Designing an antibody Fv against Transmembrane protein 145

Target sequence: MASEQILTNNIDDALERLLAPVAEVERLKRKEYLTPEEVELVYGLKPKTLANKRMKAQGPEYIKDGERILYKQQAVKKYLEAKTVRTRP

Starting heavy and light chains, each numbered sequentially: VH: EVQLVESGGGVVQPGRSLRLSCAASEFTVGSNNMHWVRQAPGKGLEWVALIVKGSGNKYYADSVKGRFTISRDNSKNTLYLQMNSLRAEDTAVYYCARASSVFGNGNPVMDVWGQGTTVTVSS VL: EIVMTQSPAFMSATPGDKVNISCKASQDVDDSVNWYQQKPGEAAIFIIQENIFRNPGISPRFSGSGYGTDFTLTINNIESEDAAYYFCLQDDGLMDTFGGGTKVEIK

All structures and binding outcomes here are computed, not measured.

1. How does a design with light Asp91Asn and Leu94Glu fare against the starting design? Prediction: far worse. Originally, Asp91's backbone hydrogen-bonds to target Lys56, while Leu94 rests against target Asn52, Met55 and Lys56. The mutant cannot be placed reliably, perhaps because glutamate suits that partly greasy patch poorly.

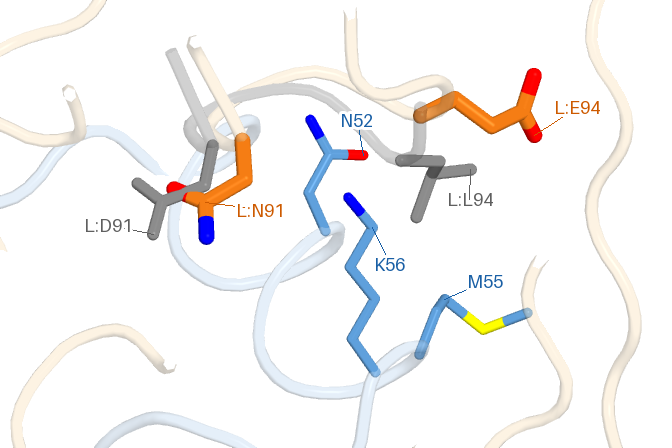
Light Leu94Glu and Asp91Asn near target Asn52, Met55 and Lys56, with old side chains gray, new ones orange and target residues blue. The close-ups each come from a single predicted structure, whose polar contacts are dashed; the discussion ignores those that don't recur across predictions.

2. Are heavy Asn33Phe and Phe103Ser with light Asp31Leu and Gly93Thr good or bad for binding? Prediction: very bad. No dependable complex emerges. The nonpolar replacements cannot reproduce Asn33's hydrogen bond to the target Lys56 backbone or Asp31's salt bridge with target Lys83, which may contribute.

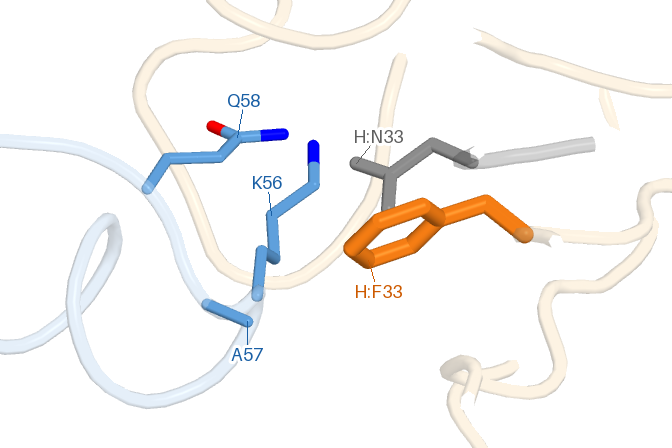
Heavy Asn33Phe near target Lys56, Ala57 and Gln58.

3. Is binding increased, decreased or unchanged by heavy Lys53Trp with light Gly93His? Prediction: decreased. Tryptophan still touches target Ala57, and histidine keeps glycine's backbone hydrogen bond to target Lys56, so the contacts leave the decline unexplained.

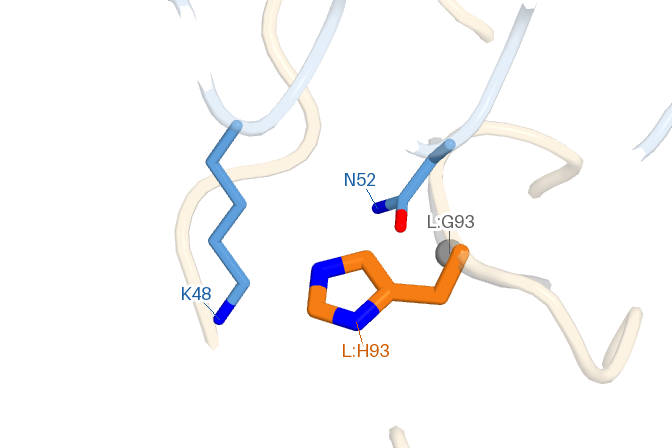
Light Gly93His near target Lys48 and Asn52.

4. Would light Asp30Glu with Asp92His be preferred over the running best? Prediction: yes, it binds better, and both mutations carry forward. Glu30 gives up the salt bridge with target Lys46 but keeps the hydrogen bond to target Thr49 and nestles against it. His92 trades a backbone bond to target Asn52 for contact with Thr49, and heavy Asn107 gains a bond to the target Gly59 backbone. A snugger fit around Thr49 may outweigh the losses.

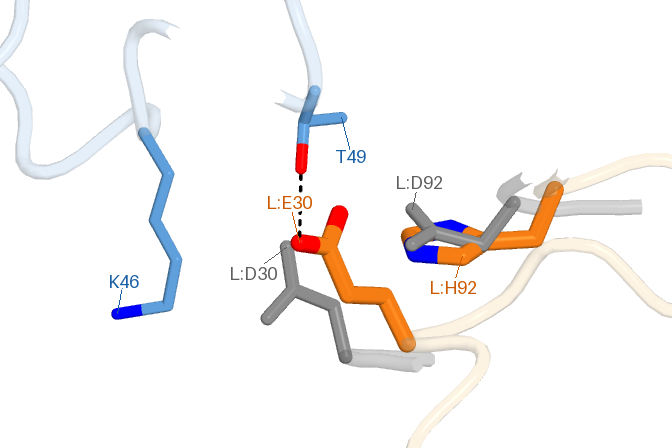
Light Asp30Glu and Asp92His near target Lys46 and Thr49.

5. How do heavy Asn33Met, Val52Ile and Tyr59Lys with light Leu94Ile compare with the running best? Prediction: far worse. The binding arrangement becomes uncertain. All these positions border target Lys56, where reshaped side chains and an added positive charge may fit badly.

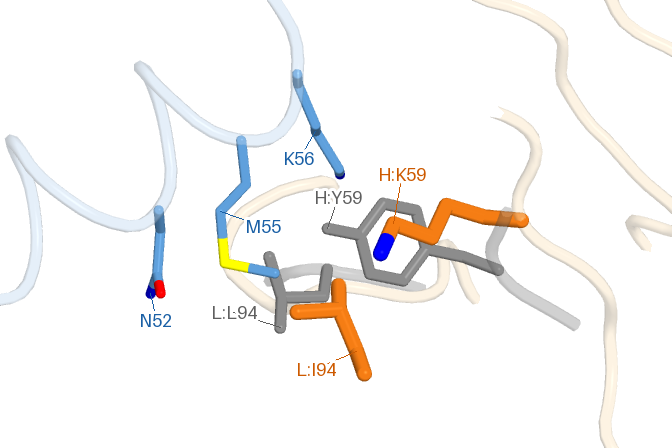
Light Leu94Ile and heavy Tyr59Lys near target Asn52, Met55 and Lys56.

6. Is heavy Asn33Ser with Asn107Asp good or bad for binding? Prediction: good, making this the running best. In CDR-H3, Asp107 keeps the hydrogen bonds to target Gly59 and Tyr79 and adds a salt bridge with target Lys53. That may offset Ser33 losing the bond to target Lys56, though neither mutation is tested alone.

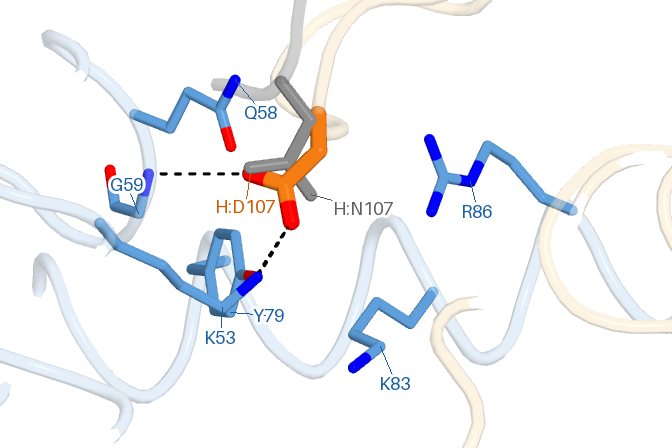
Heavy Asn107Asp among target Lys53, Gln58, Gly59, Tyr79, Lys83 and Arg86.

7. Does binding rise, fall or hold with heavy Tyr59Asn, Asp107Ser and Pro108Arg plus light Leu94Gln? Prediction: it falls sharply. The model finds no trustworthy placement. Removing Asp107's charge and putting arginine beside it plausibly disfavors this lysine-rich surface, and Leu94's nonpolar side chain is gone too.

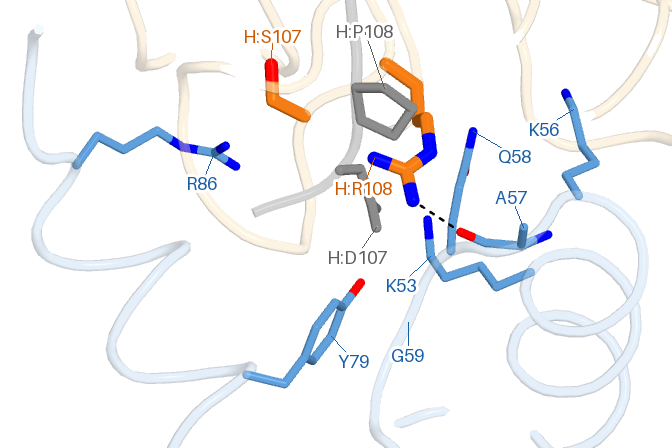
Heavy Asp107Ser and Pro108Arg near target Lys53, Lys56, Ala57, Gln58, Gly59, Tyr79 and Arg86.

8. Would heavy Ser33Tyr and Phe103Ile with light Glu50Tyr and Leu94Val be preferred? Prediction: no, the running best binds far better. Tyr33 gains hydrogen bonds to the backbone of target Lys56 and Ala57, but the shorter Val94 no longer reaches target Asn52. Heavy Asn57 and Asp107 lose their bonds to target Met55 and Gly59, respectively, suggesting a shifted fit.

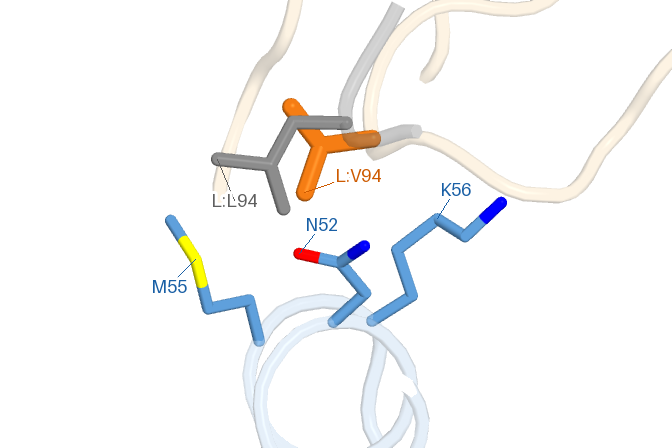
Light Leu94Val near target Asn52, Met55 and Lys56.

9. How does heavy Ser33Asn with light Gly93Ser fare? Prediction: about equally, so the running best stays. Asn33 restores its hydrogen bond to target Lys56, and Ser93 keeps glycine's backbone bond to that residue. Heavy Gly106 and light Ile52 also regain target contacts, without evident benefit.

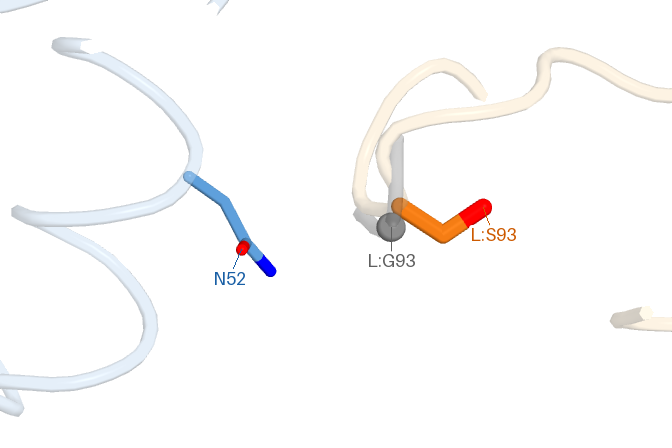
Light Gly93Ser near target Asn52.

10. Are heavy Ser33Asn, Ser101Asp and Pro108Leu with light Asp91Gly good or bad for binding? Prediction: good, and all carry forward. Leu108 keeps proline's contact with target Gln58 and adds a backbone hydrogen bond to it, plausibly because leucine has the amide hydrogen proline lacks. Asn33 bonds to target Lys56 again, Gly91 retains its backbone bond there, and Asp101 makes no lasting contact. The gain belongs to the set.

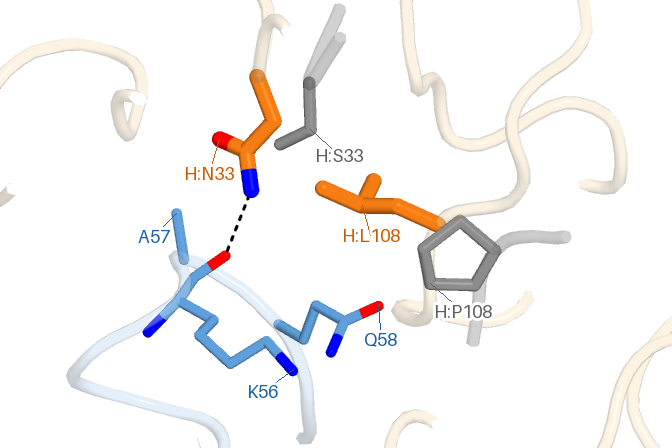
Heavy Pro108Leu and Ser33Asn near target Lys56, Ala57 and Gln58.

11. Is binding increased, decreased or unchanged by heavy Gly106Phe with light Glu30Phe, Ser32Lys and Leu94Tyr? Prediction: greatly decreased. Phe106 adds contact with target Lys78, Tyr79 and Ala82, but Lys32 brings positive charge close to target Lys53 and Lys83, probably repelling them. Phe30 loses target Thr49, Tyr94 holds only target Met55, and light Asp28 and Asp31 lose their salt bridges.

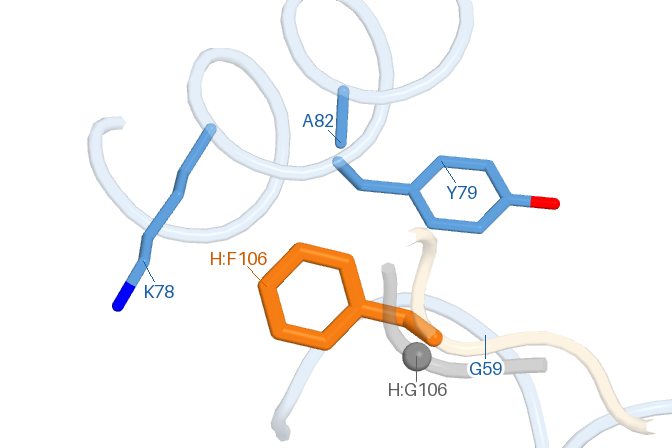
Heavy Gly106Phe near target Gly59, Lys78, Tyr79 and Ala82.

12. Would heavy Tyr59Asp with light Asp96Gln be preferred? Prediction: no, the running best binds much better. The mutant has no convincing docked structure. Tyr59 only grazes the target, whereas Asp96 forms a salt bridge with target Lys56, making its neutralization the likelier, though unproven, cause.

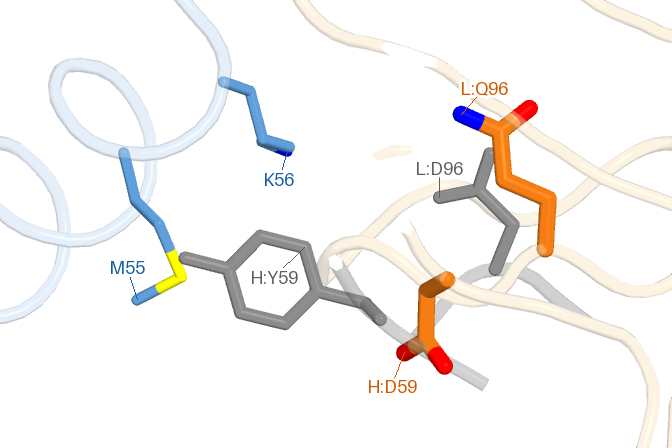
Heavy Tyr59Asp and light Asp96Gln near target Met55 and Lys56.

13. How does heavy Ser55Gly with light Gly91Asp compare with the running best? Prediction: about equally, and neither is kept. Heavy position 55 makes no steady contact either way. Light position 91 bonds to target Lys56 through its backbone, which glycine and aspartate both supply.

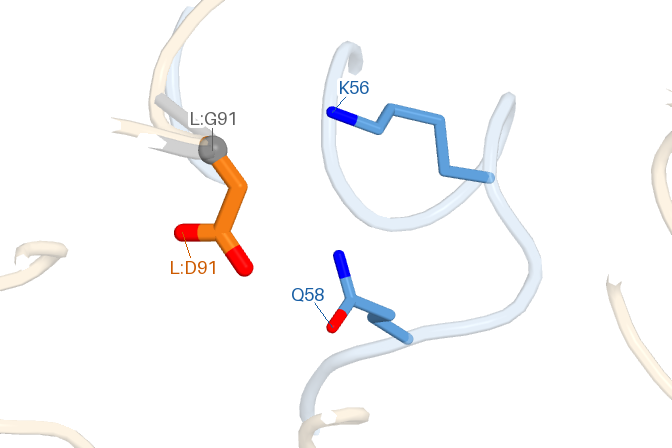
Light Gly91Asp near target Lys56 and Gln58.

14. Are heavy Lys53Tyr, Asn105Trp and Leu108Ile with light Leu94Asn good or bad for binding? Prediction: very bad. Trp105 lies against target Tyr79, Ala82 and Lys83, and Tyr53 still meets target Ala57. However, Ile108 loses the backbone bond to target Gln58 and Asn94 merely brushes target Lys56. The added aromatic contact apparently cannot compensate.

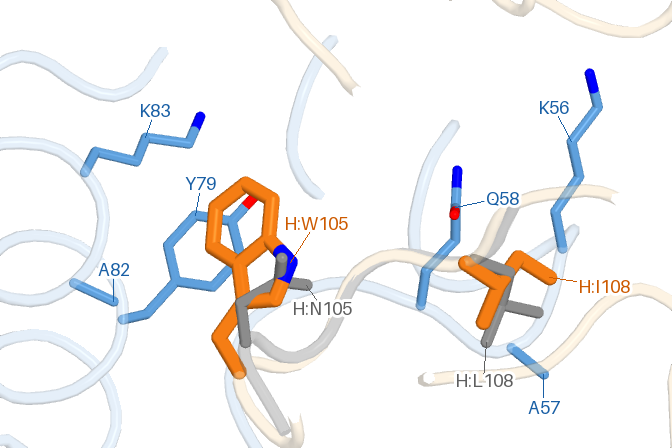
Heavy Asn105Trp and Leu108Ile near target Lys56, Ala57, Gln58, Tyr79, Ala82 and Lys83.

15. Does binding rise, fall or hold with heavy Gly54Asn and Asp107Asn? Prediction: it roughly holds, so the running best stays. Position 54 remains without steady contact. Asn107 gives up salt bridges with target Lys53 and Lys83 but hydrogen-bonds to target Lys53, Gly59 and Tyr79, suggesting those bonds matter more here than charge.

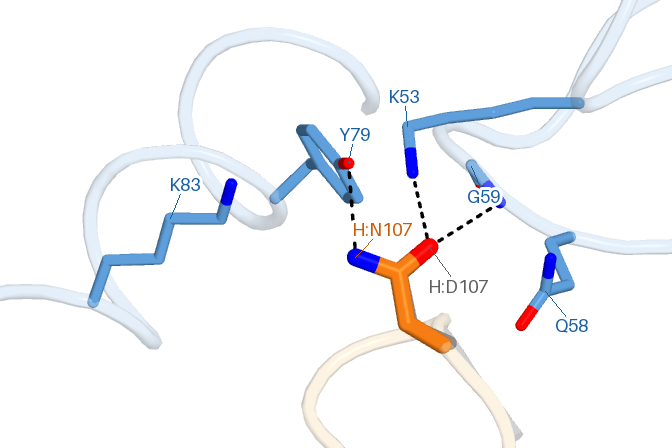
Heavy Asp107Asn among target Lys53, Gln58, Gly59, Tyr79 and Lys83.

The overall best is design 10, predicted to bind far better than the start through a confidently modelled interface. It carries heavy Ser101Asp, Asn107Asp and Pro108Leu, and light Asp30Glu, Asp91Gly and Asp92His.

Final sequences: VH: EVQLVESGGGVVQPGRSLRLSCAASEFTVGSNNMHWVRQAPGKGLEWVALIVKGSGNKYYADSVKGRFTISRDNSKNTLYLQMNSLRAEDTAVYYCARASDVFGNGDLVMDVWGQGTTVTVSS VL: EIVMTQSPAFMSATPGDKVNISCKASQDVEDSVNWYQQKPGEAAIFIIQENIFRNPGISPRFSGSGYGTDFTLTINNIESEDAAYYFCLQGHGLMDTFGGGTKVEIK

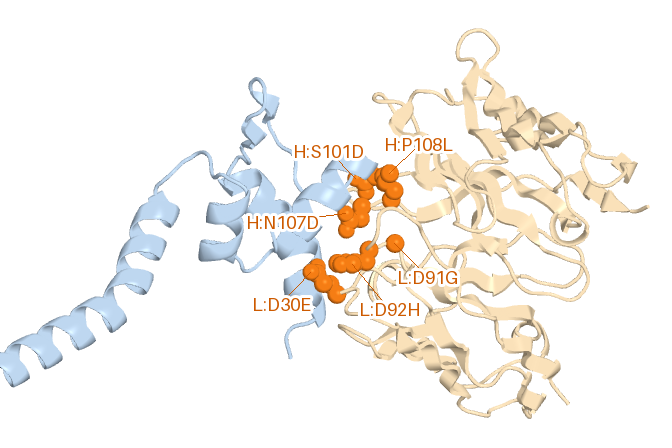
The final complex, with the target pale blue, the binder pale orange and side chains that differ from the start as orange spheres.

The predictions favor a binder that surrounds target Lys56 with an acid at light 96, backbone hydrogen bonds from light 91 and 93, and nonpolar contact from heavy Leu50 and Val52 and light Leu94. Every design replacing Leu94 fares far worse, although each carries other mutations too. Heavy 33 accommodates asparagine or serine.

In CDR-H3, they favor aspartate or asparagine at heavy 107, bonding to target Lys53, Gly59 and Tyr79, and leucine at 108 against target Gln58. Light Glu30 and His92 suit target Thr49, while light Asp28 pairs with target Lys46, and light Asp31 and Glu50 with target Lys83.

The predictions argue against adding positive charge near these lysines, neutralizing light Asp96, or counting on bulky aromatics, whose extra contacts never come with better modelled binding here.